Scientist: The surface this nanobody covers spans helices, strands and neighbouring loops of a DUF721 domain-containing protein from Gallibacterium.

The target sequence is: MSLNDKKQIRNQKTLNVNEILQHSSLSGLLEQHQKRQQFYRNIEQCIPTQFRGQIRIAQYNEEKILFHVANGSVRQALLLQQAQLLRSINTLYPDIKQLEFKVIPTMPLSSAV

The starting nanobody is: EVQLVESGGGVVQPGGSLRLSCAASGFWDWKNSDYWYRQAAGIERELIAAILHAAETFYVDSVKGRFTISRDNSENTMYLQMNSLRAEDTGLYYCARQMSLPWRALWMFSIFSWGQGTLVTVSS

Structure prediction before any mutation:
């Protein structure tokens, strides 16, 4: 490997770090915030409306969503339709591979819908 | 699973102060960026403050100068000091944490977690 090849490899790593740091700016934070809000709206549209107010996204990455749900009946109903729900989510987020549901009986419910 | 638990909410008069805490549990050998959001009834959650891994802080204009975000890594806890509270600050306050692997793009290996919320009511 030549010295130029080593320099090119280091330059590629430097550009990746700079891209991450650019996302740390205020404009990058607001852009990430807007993407999160759109993600929540899109996921909410996949959730059957009878469960609104009883489910929220607690944690996620690009491959998995963990939901908190109000009770075991909601959890069981969502598990029974988990494959349908995942297929609906995958129309916009094809990299999501796993959904999890955890019952939190005391979760605060502030959203009207 | 990362768990975030907010505390310190309550009822306070306009002009008063509150300090919110957010205790995190779980794995912590990651680069963390921490956030406070608030949600008034019928409105989507809004970002109000952030403290990044390198401790740089950001605030939206409506809270700048009145709220201060901070973090104590030894206690794995973040804080929001809220001063000069106004009626429009009423809402459910959530902490959130984004955890990223070192040297990796945030979008691929990031985990984003929410707390359960603590209620703040500003009324006379």
């Amino acid at each position: 490997m030549s010295l130029n090849d080593k320099k090119q490899i280091r330059n590629q790593k430097t550009l990746n770090v700079n891209e991450i740091l650019q996302h740390s700016s205020l404009s990058g934070l607001l852009e990430q915030h807007q993407k999160r809000q759109q993600f929540y709206r899109n996921i909410e549209q996949c959730i059957p409306t009878q469960f609104r107010g009883q489910i929220r996204i607690a944690q996620y990455n690009e491959e998995k969503i963990l939901f908190h749900v109000a009770n075991g009946s909601v959890r069981q109903a969502l598990l029974l339709q988990q494959a349908q729900l995942l297929r609906s989510i995958n129309t916009l987020y094809p990299d999501i591979k796993q959904l999890e549901f955890k019952v939190i009986p005391t979760m605060p419910l502030s959203s009207a819908v | 699973e990362v768990q975030l638990v907010e505390s310190g909410g309550g009822v306070v008069q306009p002009g008063g102060s509150l300090r919110l805490s957010c205790a995190a549990s779980g794995f912590w050998d990651w680069k963390n960026s921490d956030y406070w959001y608030r949600q008034a009834a019928g409105i989507e959650r809004e970002l109000i403050a952030a403290i990044l891994h390198a401790a740089e802080t950001f605030y939206v204009d409506s809270v700048k100068g009145r709220f201060t975000i901070s973090r104590d890594n030894s206690e794995n806890t973040m804080y929001l000091q809220m001063n000069s509270l106004r009626a429009e600050d009423t809402g459910l306050y959530y902490c959130a944490r984004q955890m990223s692997l070192p040297w990796r793009a945030l979008w691929m290996f990031s985990i984003f977690s929410w707390g359960q919320g603590t209620l703040v009511t500003v009324s006379s």

Colleague: All the structures and outcomes here are model predictions, so experiments might show something different. Numbering runs sequentially along each chain, without an antibody scheme. Each candidate is built on, and compared with, the best design so far, which is the baseline.

Scientist: What does L52T/W107Y do? Leu52 in CDR2 rests on target Leu29, while Trp107 in CDR3 has no lasting contact.

Colleague: By the model, it is more likely to bind, and it becomes the baseline. Thr52 only grazes target Ser24, Ser25, Leu26 and Leu29, but the binder shifts, its Tyr35 hydrogen bonding to target Arg36 and its Arg45 to the backbone of target Val113. The smaller threonine may allow this reseating, though neither mutation is tested alone.

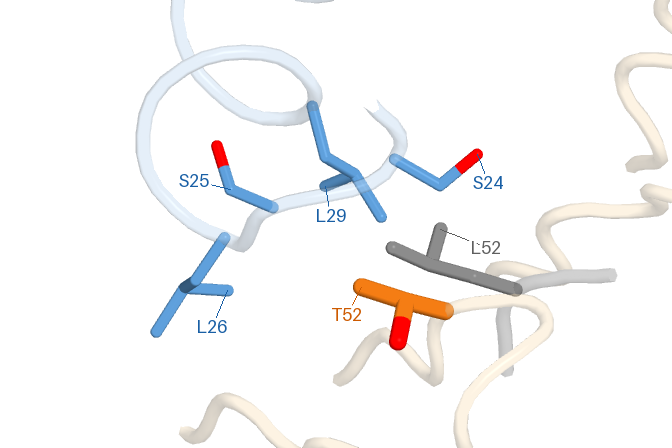
L52T near target Ser24, Ser25, Leu26 and Leu29, with the old side chain gray, the new one orange and target residues blue. Throughout, dashed lines are the polar contacts of just the one model drawn; the discussion ignores those that don't recur across predictions.

Scientist: And W103D/F112E, in CDR3? Trp103 has no steady partner. Phe112 lies against target Arg36 and Tyr60 and forms a backbone hydrogen bond with that tyrosine.

Colleague: The model finds binding far less likely and cannot place the binder reliably. Glutamate might seem to suit an arginine, but it probably cannot replace the packing of a flat aromatic ring.

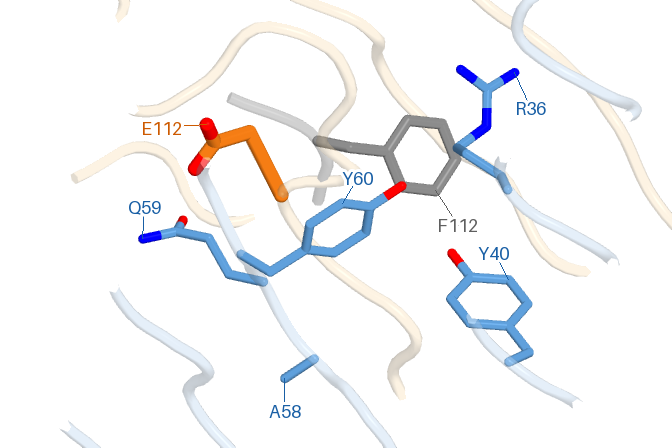
F112E overlaid on the earlier pose, with target Arg36, Tyr40 and Tyr60.

Scientist: What about S33N/S113T? Ser33 in CDR1 has no stable contact, and Ser113 in CDR3 touches and hydrogen bonds to target Gln59.

Colleague: This candidate is predicted to be more likely to bind, so both mutations carry forward. Binder Asn33 and Ser100 now hydrogen bond to target His23, while Thr113 keeps the Gln59 bond. Threonine favors an extended backbone, which may suit its place beside a target strand, but either mutation could be responsible.

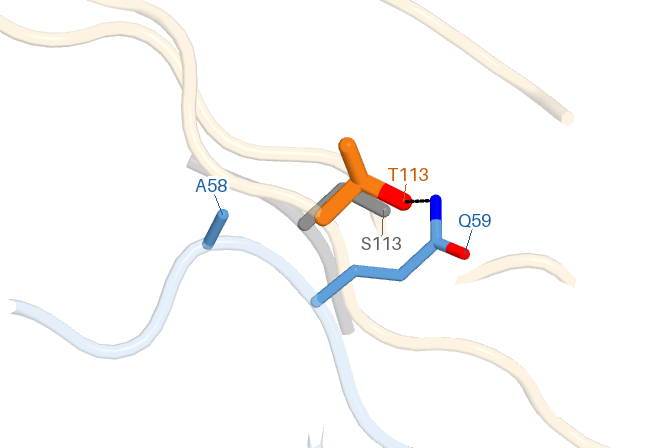
S113T beside target Ala58 and Gln59.

Scientist: In CDR2, Glu56 leans on target Leu26 and Thr57 brushes it. How does E56K/T57M fare?

Colleague: It is less likely to bind, by the model. The pose moves, leaving Lys56 skimming target Ser24 and Met57 just reaching Leu26. Binder Thr52 loses its packing on Leu26, and binder Gln98 lets go of target Leu21. Those wider losses may explain the cost.

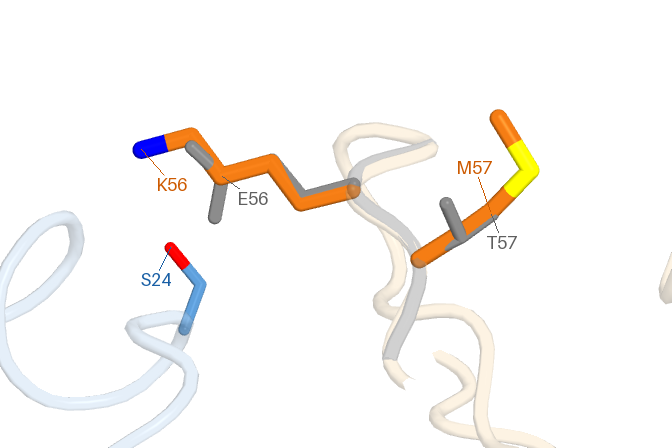
E56K/T57M near target Ser24, with the old binder overlaid on the new pose.

Scientist: Take S110P/T113S. Ser110 in CDR3 sits against target Leu21, and Thr113 bonds to target Gln59.

Colleague: Predicted binding becomes far less likely, with no dependable pose. Serine at 113 is compatible with docking in earlier designs, so proline is the stronger suspect. It restricts the backbone and may distort the approach to binder Phe112.

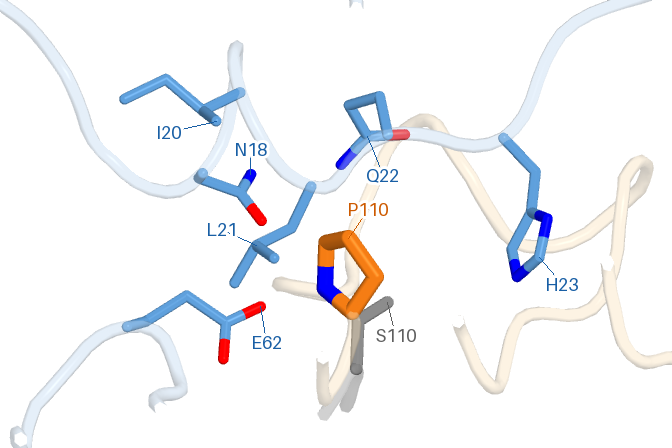
S110P overlaid on the earlier pose, with target Ile20, Leu21 and Glu62.

Scientist: And M108L/S110M? Met108 in CDR3 lightly touches target Asn18 and Gln22, and Ser110 has that Leu21 contact.

Colleague: The model rates it about as likely to bind, and the baseline stays. In a shifted pose, Leu108 grazes target Ile20 and Glu62, while Met110 lies on target Tyr60 and bonds through its backbone to Glu62. Contacts form at target Leu26 and Leu29, but binder Gln98 loses target Leu21, so gains and losses may cancel.

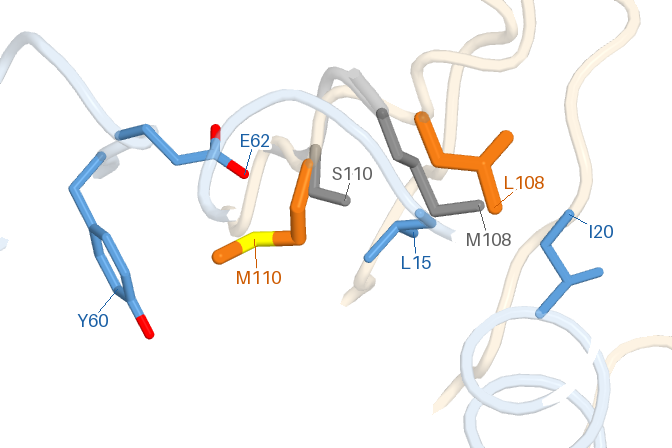
M108L/S110M near target Ile20, Tyr60 and Glu62, with the old binder overlaid on the new pose.

Scientist: What happens with F109L/F112D? Phe109 in CDR3 contacts target Asn61, and Phe112 meets target Arg36 and Tyr60.

Colleague: Binding is far less likely in the model, and no convincing complex emerges. Aspartate removes the ring at 112 and puts a charge where shedding water is probably costly. Leu109 may contribute too.

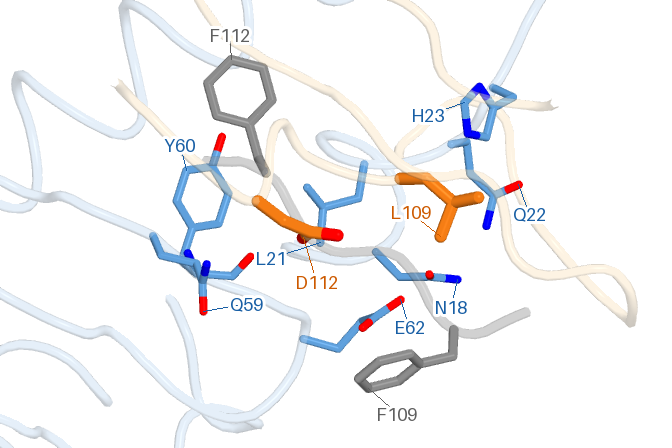
F109L/F112D overlaid on the earlier pose, with target Leu21, Gln59, Tyr60 and Glu62.

Scientist: Consider A50E/T113V. Ala50 in CDR2 touches target Leu29, and Thr113 has its bond to target Gln59.

Colleague: This pair is far less likely to bind, by the model, and its placement is uncertain. Glutamate brings bulk and charge against a leucine, while valine keeps threonine's shape but lacks its hydroxyl. Either could do the damage.

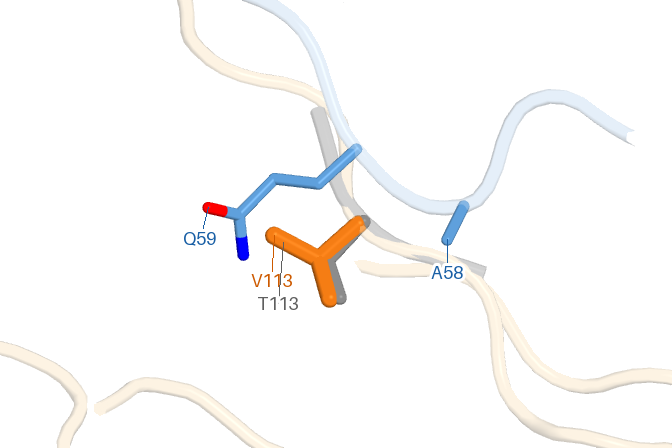
T113V overlaid on the earlier pose, beside target Ala58 and Gln59.

Scientist: How about N33Q/F112Y? Asn33 bonds to target His23, and Phe112 rests on target Arg36 and Tyr60.

Colleague: The model makes it far less likely to bind and settles on no trustworthy pose. Tyrosine keeps the ring, so perhaps its hydroxyl fits poorly, though the longer glutamine could also disturb the His23 region.

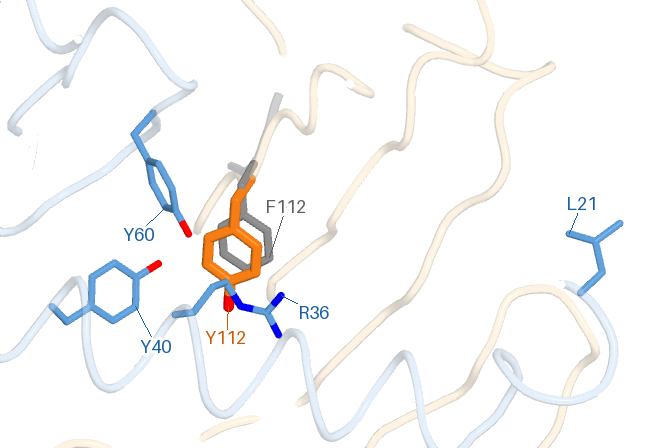
F112Y among target Leu21, Arg36, Tyr40 and Tyr60.

Scientist: And N33H/F58D? Asn33 has the same His23 bond, and Phe58 in CDR2 covers target Leu26 and Leu29.

Colleague: Binding is predicted to be far less likely, without a reliable arrangement to inspect. Aspartate is probably a poor cover for those greasy helical side chains, although the histidine cannot be cleared.

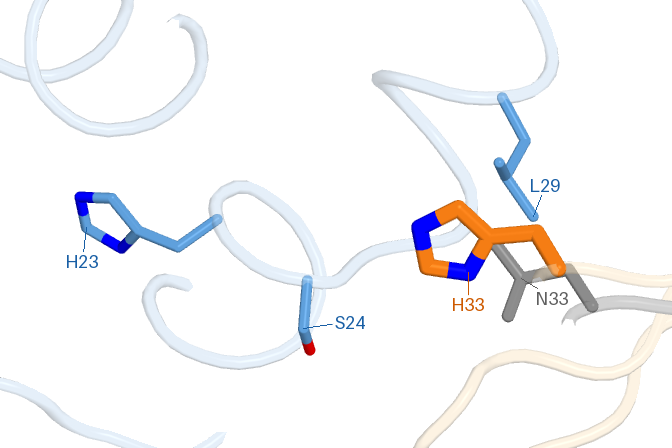
N33H near target His23, Ser24 and Leu29.

Scientist: What about N33H/I111D? Alongside that same asparagine, it changes Ile111 in CDR3, which lies against target Gln59.

Colleague: By the model, this candidate is far less likely to bind. The binder moves, its His33 meets target Leu29, and Asp111 finds no steady partner. Binder Phe109 gains aromatic packing, but binder Val2, Arg45 and Gln98 lose hydrogen bonds. Since histidine permits a pose here, Asp58 looks the likelier cause of the previous candidate's lack of one.

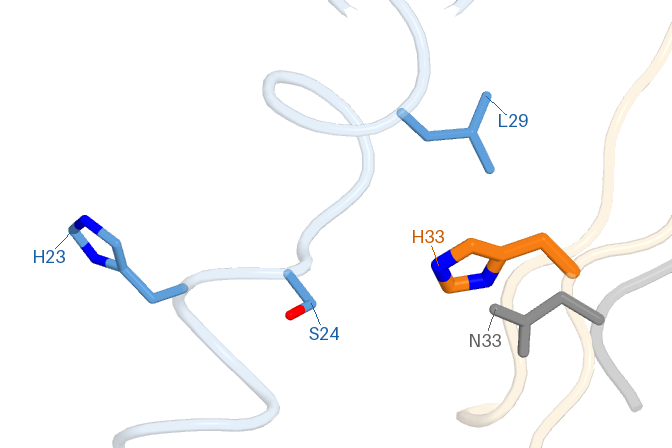
N33H with target His23, Ser24 and Leu29.

Scientist: Tyr35 in CDR1 touches target Leu29, and Glu56 touches target Leu26. What does Y35V/E56D give?

Colleague: A design far less likely to bind, according to the model, with no clear docking position. Both side chains get shorter, so they may no longer reach across the leucines.

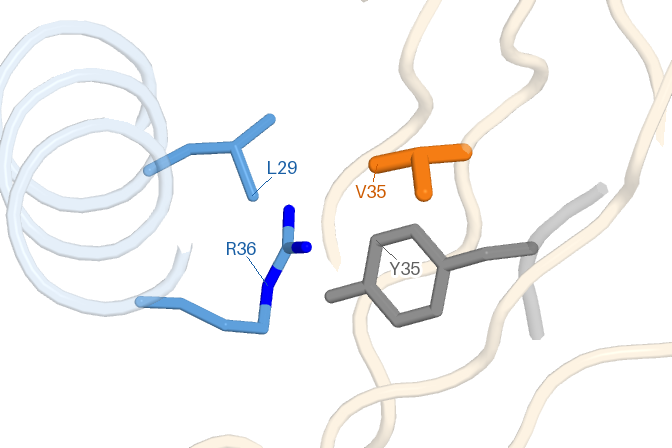
Y35V near target Leu29 and Arg36.

Scientist: And Y35E/T113N, changing the residues that meet target Leu29 and Gln59?

Colleague: The predicted chance of binding falls steeply, and the pose is unresolved. Glutamate probably suits the leucine poorly, despite target Arg36 nearby, while asparagine changes the hydrogen bonding geometry at 113. Their effects cannot be separated.

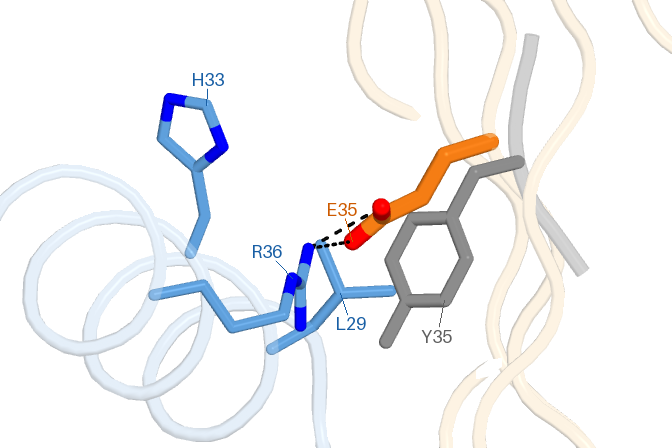
Y35E near target Leu29, His33 and Arg36.

Scientist: What of N33S/T57F? Asn33 bonds to target His23, and Thr57 only skims target Leu26.

Colleague: The model judges it more likely to bind, making it the baseline. Neither the restored Ser33 nor Phe57 holds a steady contact, and binder Tyr35 and Ala50 lose their packing on target Leu29. The contacts do not explain this gain.

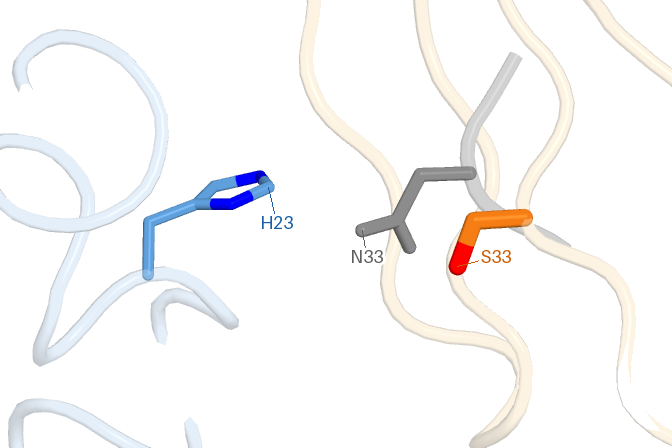
N33S beside target His23.

Scientist: How does Y107N/F112G do? Tyr107 brushes target Glu62, and Phe112 still lies on target Arg36 and Tyr60.

Colleague: It comes out far less likely to bind in the model. The binder repositions, with Asn107 grazing target Tyr60, Asn61 and Glu62, and Gly112 just reaching target Arg56. Binder Ile111 and Thr113 lose their holds on target Gln59, and binder Trp114 its bond to target Tyr40. That suggests the ring helps seat this whole segment.

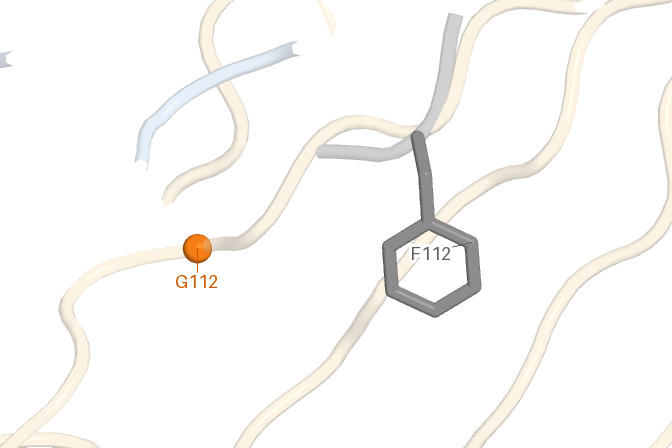
F112G, with the old binder overlaid on the new pose.

Scientist: And F57N/F109K? Phe57 has no lasting contact, and Phe109 now only grazes target Glu62.

Colleague: Binding is more likely, by the model, and both mutations join the baseline. Asn57 brushes target Leu26, and Lys109 brushes Glu62. Binder Ala50 and Thr52 regain packing on target Leu29 and Leu26, respectively, though binder Glu1 loses its salt bridge to target Lys102. Polar residues may suit these lightly engaged positions, but no salt bridge appears for Lys109.

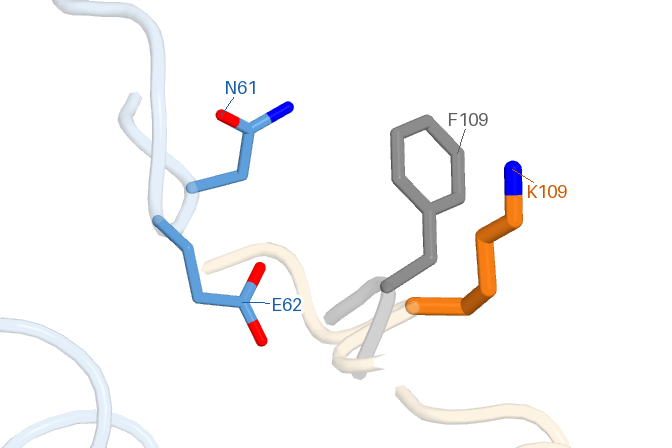
F109K near target Asn61 and Glu62.

Scientist: What about Q98D/F112D? Gln98 in CDR3 touches target Leu21 and His23 and bonds to the Leu21 backbone. Phe112 has its usual partners, Arg36 and Tyr60.

Colleague: The model considers it far less likely to bind and offers no credible pose. Aspartate's side chain cannot donate glutamine's hydrogen bond or supply phenylalanine's ring, so both sites probably suffer.

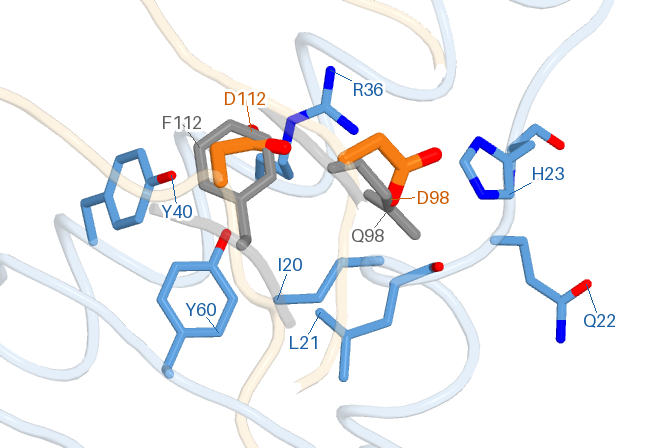
Q98D/F112D overlaid on the earlier pose, with target Leu21, His23, Arg36 and Tyr60.

Scientist: And F58L/F112H? Phe58 spans target Leu26, Leu29 and Leu30, while Phe112 sits on target Arg36 and Tyr60.

Colleague: This candidate is far less likely to bind, by the model. His112 keeps the old contacts and adds a hydrogen bond to Arg36, but Leu58 reaches only Leu29, and binder Lys31 and Ser33 lose their bonds to target His23. Thinner coverage of the leucines, a more polar ring at 112, or both may outweigh the gains.

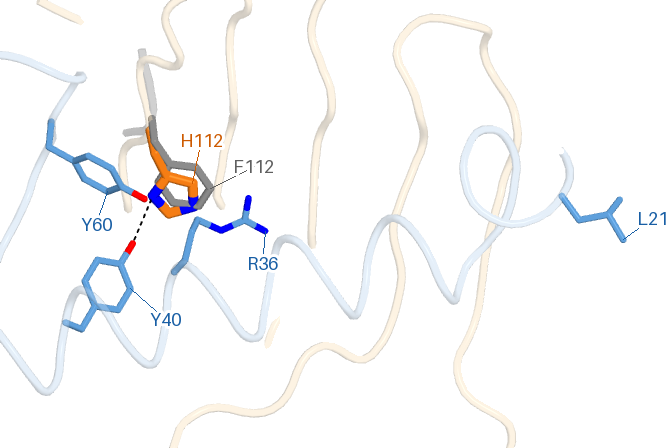
F112H among target Leu21, Arg36, Tyr40 and Tyr60.

Scientist: Which design ranks highest overall?

Colleague: The one carrying L52T/T57N/W107Y/F109K/S113T. The model finds it far more likely to bind than the start and is confident in its interface.

Its sequence is: EVQLVESGGGVVQPGGSLRLSCAASGFWDWKNSDYWYRQAAGIERELIAAITHAAENFYVDSVKGRFTISRDNSENTMYLQMNSLRAEDTGLYYCARQMSLPWRALYMKSIFTWGQGTLVTVSS

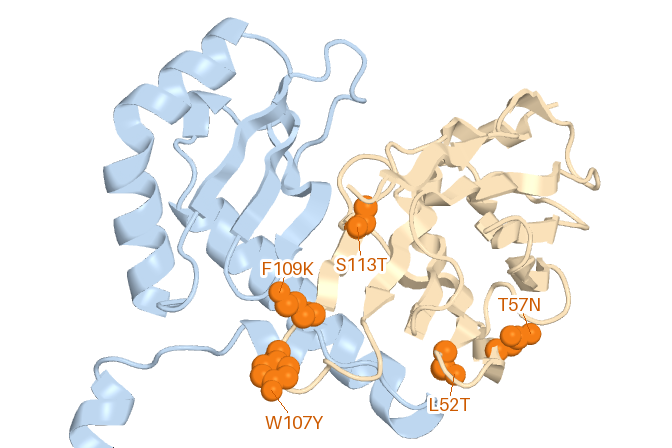
The whole final complex, with the target pale blue, the binder pale orange and side chains that differ from the start as orange spheres.

Scientist: So what does this target want from a binder?

Colleague: The predictions favor a binder whose residues 111 to 115 run along the target strand from Arg56 to Tyr60, held by backbone hydrogen bonds. That means hydrophobic Ile111 and a small hydroxyl side chain at 113 against target Gln59, Phe112 against target Arg36 and Tyr60, and Trp114 against target Tyr40 and Ala58. Every candidate replacing Phe112 fares far worse, though each carries a second mutation.

They also favor aromatic Phe58 and small residues at 50 and 52 over the target's Leu26, Leu29 and Leu30 patch, with binder Tyr35 retained. Polar binder residues such as Gln98 and Ser100 supply hydrogen bonds at target Leu21 and His23. Binder positions 57, 107 and 109 have room for variation. The changes to avoid appear to be acidic side chains at hydrophobic contacts, proline at 110, and trimming the aromatic residues that carry the interface.